# Reading a minibinder's interface with a DUF4430 protein

The target is a DUF4430 domain-containing protein. Its site is a patch of strands and loops rich in phenylalanine.

Target sequence: MISLNLGKQFWMWMAAFFVCTTITGFYASIFYYTQAESAKANYEGLMRDLKDLTTIIDVKIDYGNGTIVWHNGTMIPTNSSLLTATTRIVKVEYSIGDFGAFILSINGLKGDSNHFWSWSYFDREKGDWVFGPVACDKWMLHNGDIISWTYVEF

Starting minibinder, 69 residues: SQERNFARLDFFEAMGKGLYPQASPEDRKRVDEMLAMIEKYKAEGNPSRQQVREVHSKGWEVIERLAEQ

Folding the sequences together gives this model.
Amino acid sequence: MISLNLGKQFWMWMAAFFVCTTITGFYASIFYYTQAESAKANYEGLMRDLKDLTTIIDVKIDYGNGTIVWHNGTMIPTNSSLLTATTRIVKVEYSIGDFGAFILSINGLKGDSNHFWSWSYFDREKGDWVFGPVACDKWMLHNGDIISWTYVEF
Amino acid sequence: SQERNFARLDFFEAMGKGLYPQASPEDRKRVDEMLAMIEKYKAEGNPSRQQVREVHSKGWEVIERLAEQ
């Protein structure tokens, strides 16, 4: 039989050890709890900032052959241009100059002497579409904007 | 509609003016022709779809040459 011949000093040190580990564990628990609450608060703050930093729009693409595709709920950074939004959802080729960006193709469908990619926005006050008055890279989007790209034949 | 055709001519006028600085001397002549067509059609007061097509076609020629470079 193994005899546990532990001196009284051993038990005193074991008690001290348990007290220290308990105090350490309690402090560590509080420390990690406060770190978790701080991380949660930081995450919630970042999500709130993201909501304020993003814009949600709807984009229609009419390919002119009966195919119409809606990209609703497109999320873009606030103060993004229509060009930025368009490049996020489809493949765009464009030429840029002092006018701004002139769209050459969307998803491989190129303009030509008789075809042109035209954009319009929906004007809620008029209840109708309005032709884009400027190059798409100079048009800044706002939350709830509705945009149409149309492959127009002349 | 006549309003639509005016809006498109305004758009192509802005485009043409924006192409001018990067265009070659030869292509600048083509841009001048396009802008002159736009001025003429707007002054006539009733731009047609065919007139807008002609303006677009002229501008597209310049854009194609720039894109090939």

The binder's first helix lies against target Phe99, Phe102, Phe116, Phe131 and Phe154. Its third helix also meets Phe102 and Phe154, along with the target loop around Asp112.

All structures and binding outcomes here are computed rather than measured. Each trial makes one or two swaps in the baseline, meaning the best binder design so far.

## Trial 1: Pro21→Ala + Val52→Tyr

Problem: Is the Pro21→Ala + Val52→Tyr variant better, worse, or the same as the baseline?

Solution: Far worse, by prediction. In the baseline, Pro21 in helix 1 grazes target Asp98, and Val52 in helix 3 rests against target Phe154. The variant cannot be placed reliably on the target. Tyrosine may be too bulky, but losing proline could also alter the backbone.

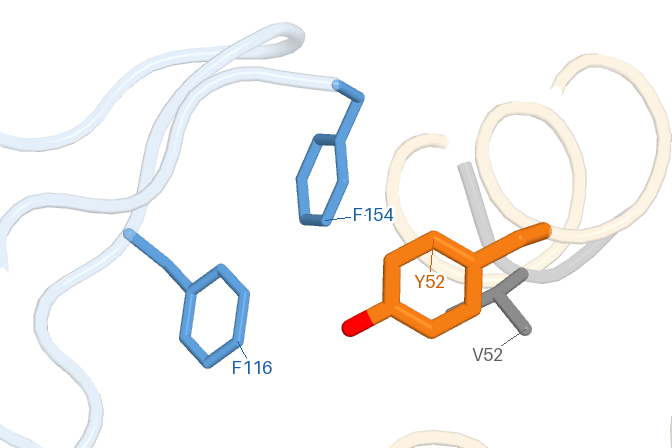
Val52→Tyr is shown with the old side chain in gray, the new one in orange, and target Phe116 and Phe154 in blue. In every panel, a dashed line is a polar contact in that particular model; the discussion ignores those that don't recur across predictions.

## Trial 2: Val52→Ala + Arg53→Leu

Problem: Does the binder gain or lose affinity with Val52→Ala + Arg53→Leu?

Solution: It loses much of its predicted affinity. Both original helix 3 residues lean on target Phe154, and no dependable complex emerges without them. Shortening both may leave that ring poorly covered, though their effects cannot be separated.

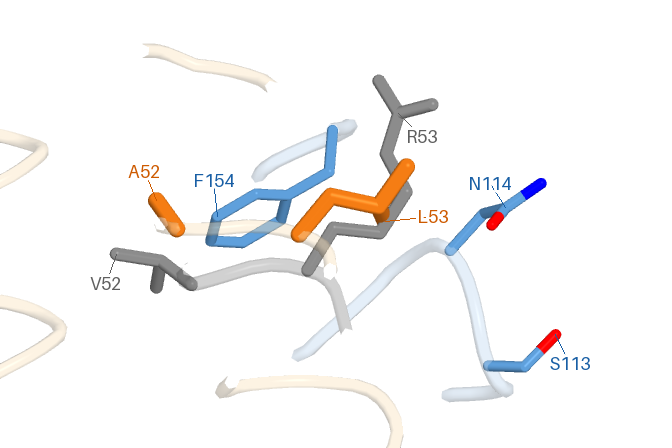
Val52→Ala + Arg53→Leu appears with target Ser113, Asn114 and Phe154.

## Trial 3: Val52→Leu

Problem: Could you tell me whether Val52→Leu is likely to hurt the interaction?

Solution: No, it is predicted to help. Leucine meets target Phe154 as valine does, and its extra carbon may give a snugger hydrophobic fit. Elsewhere, binder Arg4 gains a salt bridge to target Asp128, while binder Phe11 loses contact with target Phe102. This variant becomes the baseline.

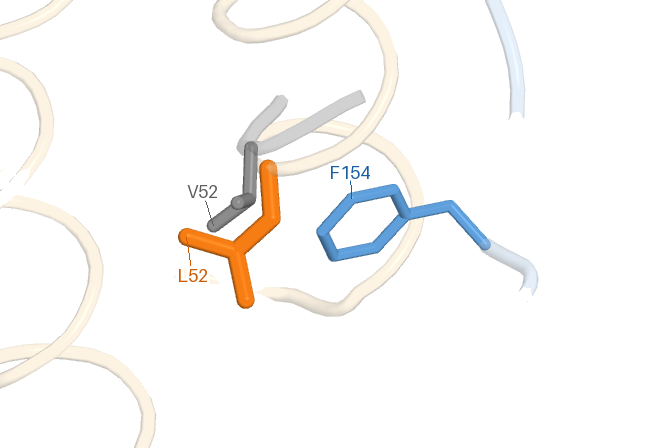
Val52→Leu appears with target Phe154.

## Trial 4: Ile63→Phe

Problem: Suppose Ile63→Phe is present. Is this a poorer binder?

Solution: Yes, a far poorer one in the model. Ile63, late in helix 3, sits against target Phe102, and the swap leaves the binder's placement uncertain. Aromatic rings can pair well, but this spot may lack room for another.

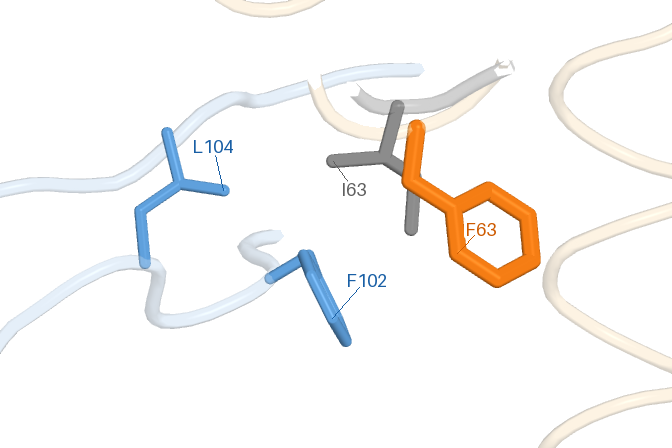
Ile63→Phe appears with target Phe102 and Leu104.

## Trial 5: Phe12→Tyr

Problem: Could you say whether Phe12→Tyr is a favourable change?

Solution: No, it is predicted to be strongly unfavourable. Phe12 in helix 1 spans target Phe116 and Phe154, whereas tyrosine yields no trustworthy arrangement. Its added hydroxyl may be costly to bury among nonpolar rings without a hydrogen-bond partner.

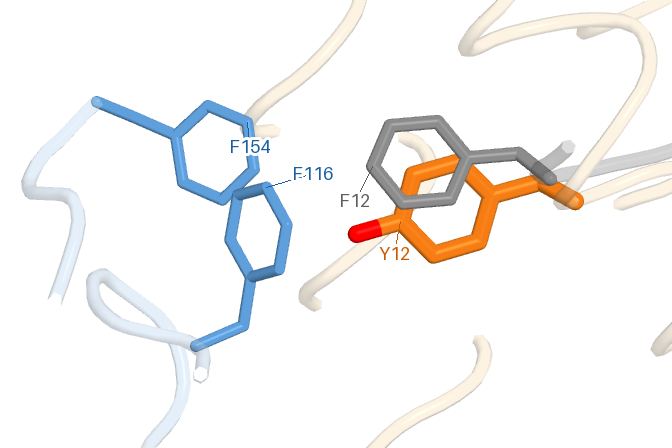
Phe12→Tyr appears with target Phe116 and Phe154.

## Trial 6: Arg4→Tyr + Arg49→Tyr

Problem: Does Arg4→Tyr + Arg49→Tyr make binding better, worse, or the same?

Solution: Much worse, as computed. Arg4 in helix 1 forms a salt bridge with target Asp128, hydrogen-bonds to the backbone of Trp129 and touches Phe131. Arg49 in helix 3 bonds to the backbone of target Glu153 and lies against Phe154. The variant has no reliable placement. Tyrosine lacks arginine's charge and flexible reach, but either swap could be responsible.

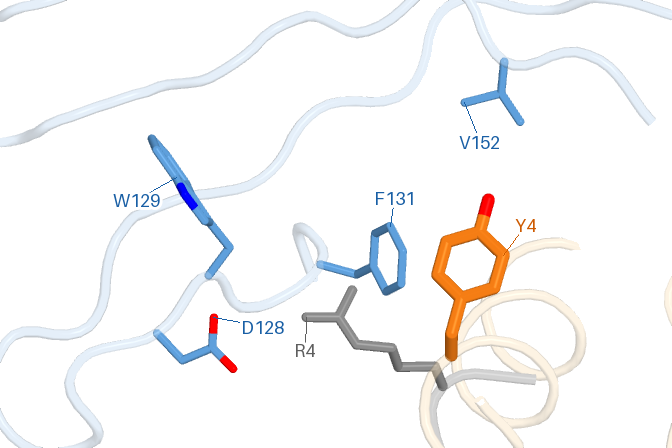
Arg4→Tyr appears with target Asp128, Trp129, Phe131 and Val152.

## Trial 7: Ala14→Ser

Problem: Is affinity gained or lost with Ala14→Ser?

Solution: Predicted affinity falls sharply. Ala14 in helix 1 sets its methyl group against target Phe99, and with serine no convincing complex forms. Even a small polar group may be unwelcome against that ring.

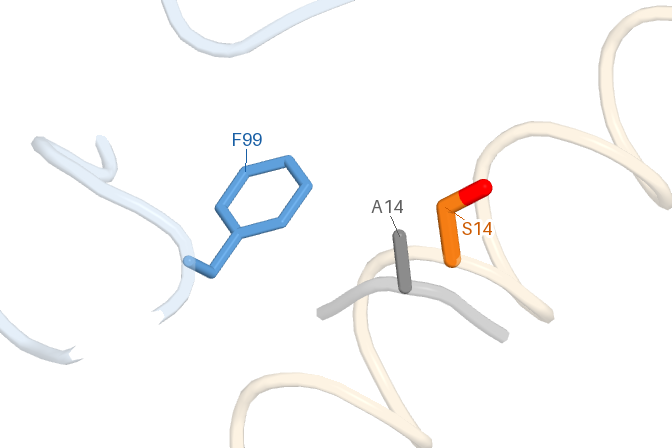
Ala14→Ser appears with target Phe99.

## Trial 8: Arg4→Val

Problem: Is Arg4→Val likely to hurt the interaction?

Solution: Yes, it is expected to hurt. Arginine reaches target Asp128, Trp129 and Phe131, while valine keeps no lasting contact. A short, uncharged side chain presumably cannot span the gap.

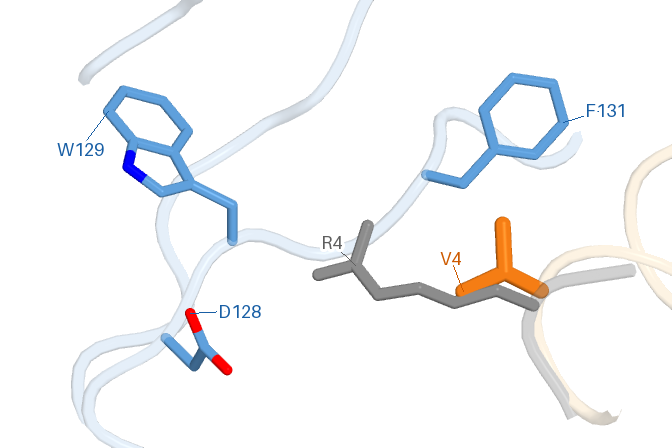
Arg4→Val appears with target Asp128, Trp129 and Phe131.

## Trial 9: Gln22→Asn + Ser57→Thr

Problem: Suppose we make Gln22→Asn + Ser57→Thr. Does binding become poorer?

Solution: Yes, far poorer by prediction. Gln22 in helix 1 skims target Ile96, Gly97 and Asp98, and Ser57 in helix 3 brushes target Ser113. Both swaps are conservative, yet the variant cannot be positioned with confidence. Such light contacts do not explain so large a loss.

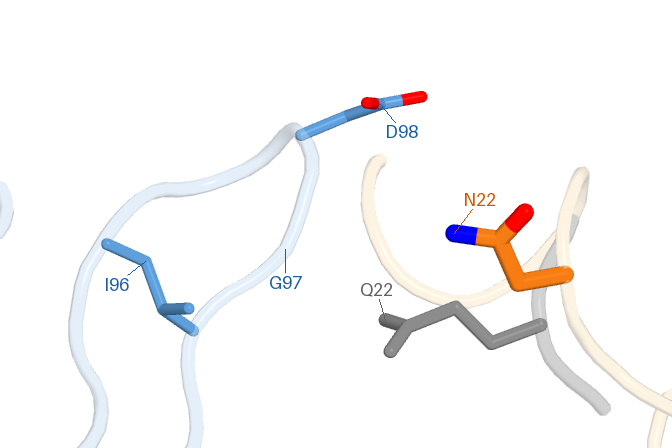
Gln22→Asn appears with target Ile96, Gly97 and Asp98.

## Trial 10: Arg8→Ile

Problem: Would you call Arg8→Ile a favourable change?

Solution: Yes, it is computed to be favourable. Arg8 in helix 1 touches target Phe116 and Phe131 and hydrogen-bonds to Ser118, while isoleucine keeps only the Phe131 contact. Binder Ala7 and Phe11 now also meet that ring, and Phe11 regains target Phe102, although binder Arg4 loses its salt bridge and its contact with Phe131.

A nonpolar residue may let the helix settle onto the aromatic patch, outweighing the lost polar bonds. Ile8 joins Leu52 in the baseline.

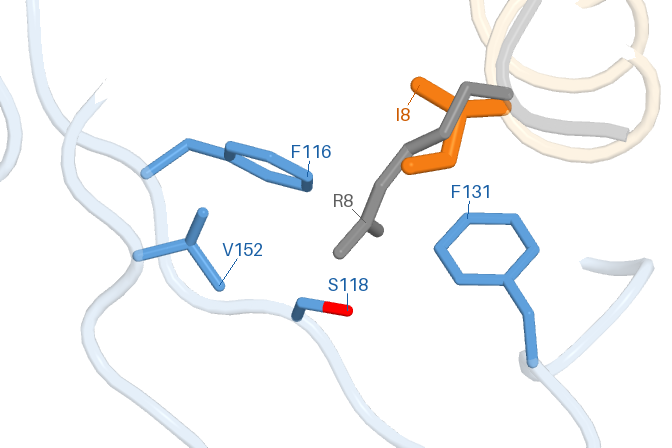
Arg8→Ile appears with target Phe116, Ser118, Phe131 and Val152.

## Trial 11: Phe11→Met + Ile63→Lys

Problem: Is Phe11→Met + Ile63→Lys better, worse, or the same as the baseline?

Solution: Far worse in the model. Phe11 in helix 1 nestles among target Phe99, Phe102, Phe131 and Val134, and binder Ile63 adjoins Phe102. No dependable complex remains. Removing a central ring, putting charge beside a hydrophobic surface, or both could account for this.

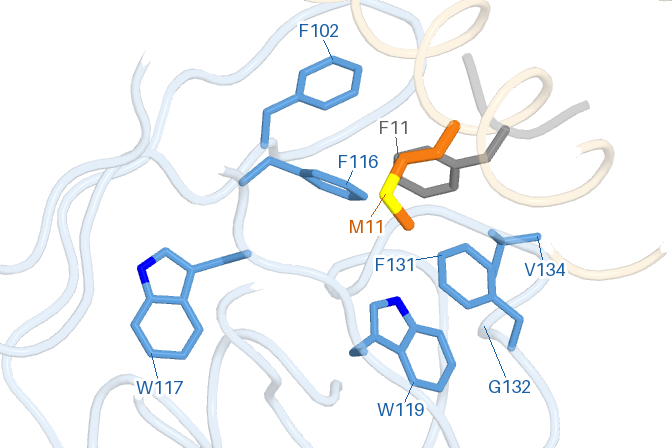
Phe11→Met appears with target residues including Phe102, Phe116, Phe131 and Val134.

## Trial 12: Ile63→Phe

Problem: With Ile8 now in the baseline, does Ile63→Phe gain or lose affinity?

Solution: It loses predicted affinity heavily. Phenylalanine keeps isoleucine's contact with target Phe102. Binder Glu64 even gains a salt bridge to target Lys110, and binder Ala67 reaches target Leu104. These additions leave the loss unexplained: more contacts need not mean a better fit.

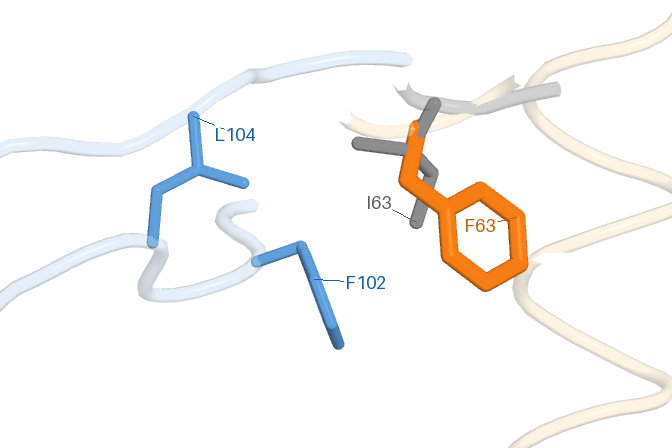
Ile63→Phe appears with target Phe102 and Leu104.

## Trial 13: Trp60→Leu

Problem: Would you expect Trp60→Leu to hurt the interaction?

Solution: Yes, the predicted harm is large. Trp60 in helix 3 covers target Phe102, Leu104 and the stretch from Lys110 to Ser113. With leucine, the binder's position is unresolved, probably because a smaller side chain cannot replace that broad ring system.

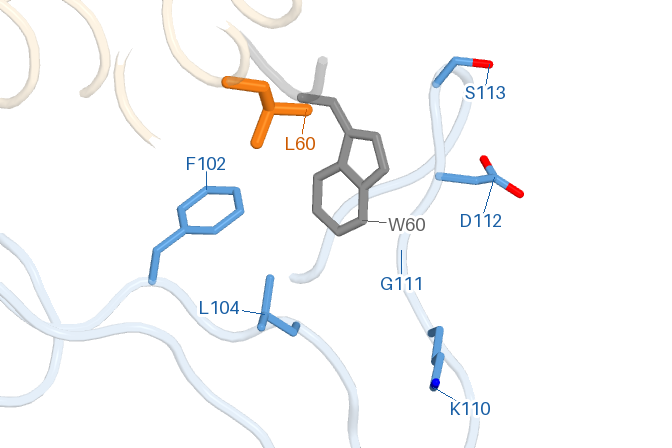
Trp60→Leu appears with target Phe102, Leu104 and Lys110 through Ser113.

## Trial 14: Leu52→Phe

Problem: Suppose Leu52→Phe is introduced. Is the result a poorer binder?

Solution: Yes, much poorer, as modelled. Either residue contacts target Phe154, but with phenylalanine, binder Phe11 loses target Val134. The rigid ring may nudge the helices out of position, which would also fit the earlier result involving tyrosine here.

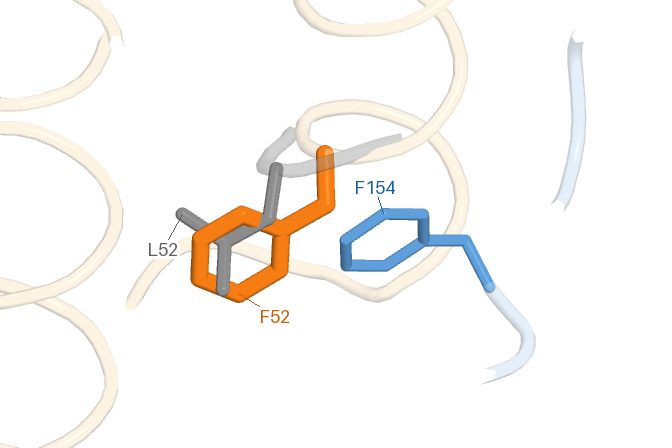
Leu52→Phe appears with target Phe154.

## Trial 15: Gln2→Ser + Ile8→Met

Problem: Could you say whether Gln2→Ser + Ile8→Met is favourable?

Solution: Yes, the prediction is favourable. Position 2 in helix 1 has no persistent target contact before or after, and Met8 meets target Phe131 as Ile8 does. Flexible methionine may conform better to the ring, but neither swap is tested alone. Both enter the baseline.

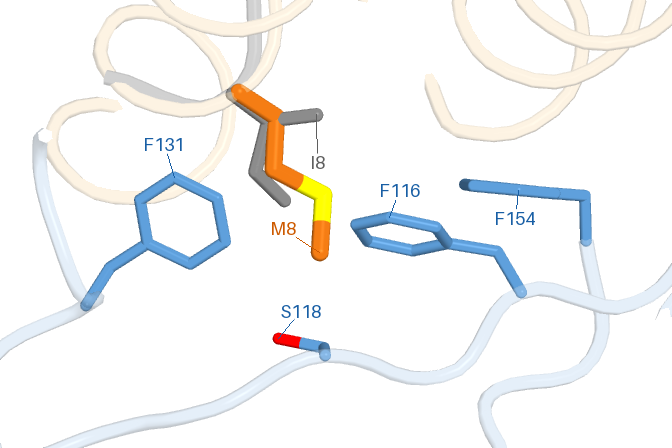
Ile8→Met appears with target Phe116, Ser118, Phe131 and Phe154.

## Trial 16: Gln22→Val

Problem: Does Gln22→Val leave binding better, worse, or the same?

Solution: Worse, by prediction. Glutamine lightly brushes target Ile96 and Gly97, whereas valine holds no stable contact. Losing that touch may matter, as may valine's weaker preference for helices.

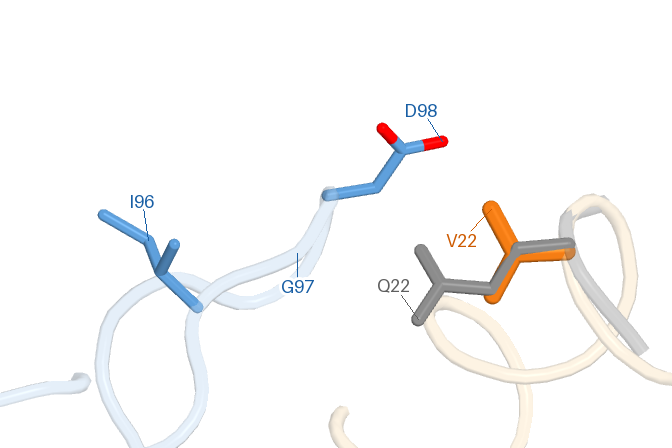
Gln22→Val appears with target Ile96, Gly97 and Asp98.

## Trial 17: Arg49→Lys + Ile63→Phe

Problem: Does Arg49→Lys + Ile63→Phe gain or lose affinity?

Solution: It loses a great deal of computed affinity. Lys49 still lies against target Phe154 but lacks arginine's hydrogen bond to the Glu153 backbone. Binder position 63 retains target Phe102, binder Phe11 loses it, and binder Ala67 gains target Leu104. Since Ile63→Phe fares badly alone, lysine's share is unclear.

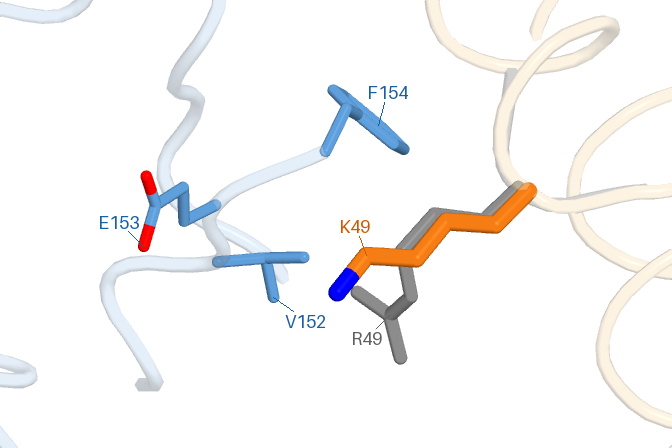
Arg49→Lys appears with target Val152, Glu153 and Phe154.

## The final design and what the target wants

The best design is that of trial 15, carrying Gln2→Ser + Arg8→Met + Val52→Leu. It is predicted to bind far better than the start.

Final sequence: SSERNFAMLDFFEAMGKGLYPQASPEDRKRVDEMLAMIEKYKAEGNPSRQQLREVHSKGWEVIERLAEQ

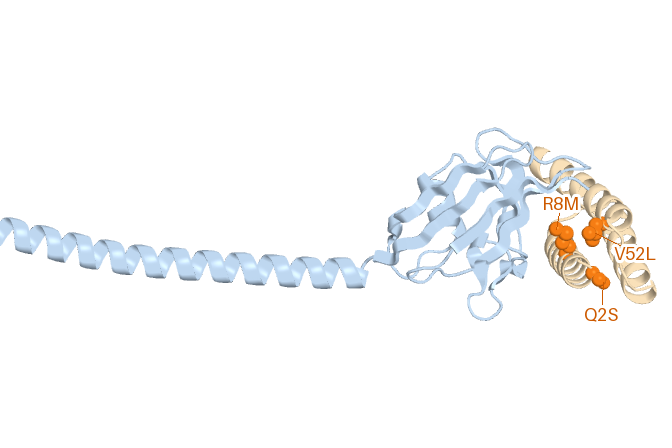
The final complex shows the target in pale blue, the binder in pale orange, and side chains that differ from the start as orange spheres.

The predictions favour closely fitted nonpolar side chains over the target's phenylalanines. On binder helix 1, that means Ala7 and methionine or isoleucine at position 8 against target Phe131, phenylalanines at 11 and 12, and Ala14 and Met15 against target Phe99. On helix 3, they favour leucine at 52 against target Phe154, with broad Trp60 and aliphatic Ile63 against target Phe102.

Binder Arg49, Arg53 and His56 add modelled hydrogen bonds to the target backbone, although no trial isolates their value, or that of Ala7 and Met15. Arg4 and Gln22 each fare better than valine.

The predictions argue against adding hydroxyls at binder positions 12 and 14, placing aromatic rings at 52 and 63, or shrinking Trp60. This aromatic site appears to reward hydrophobic side chains only where their size and shape suit the space.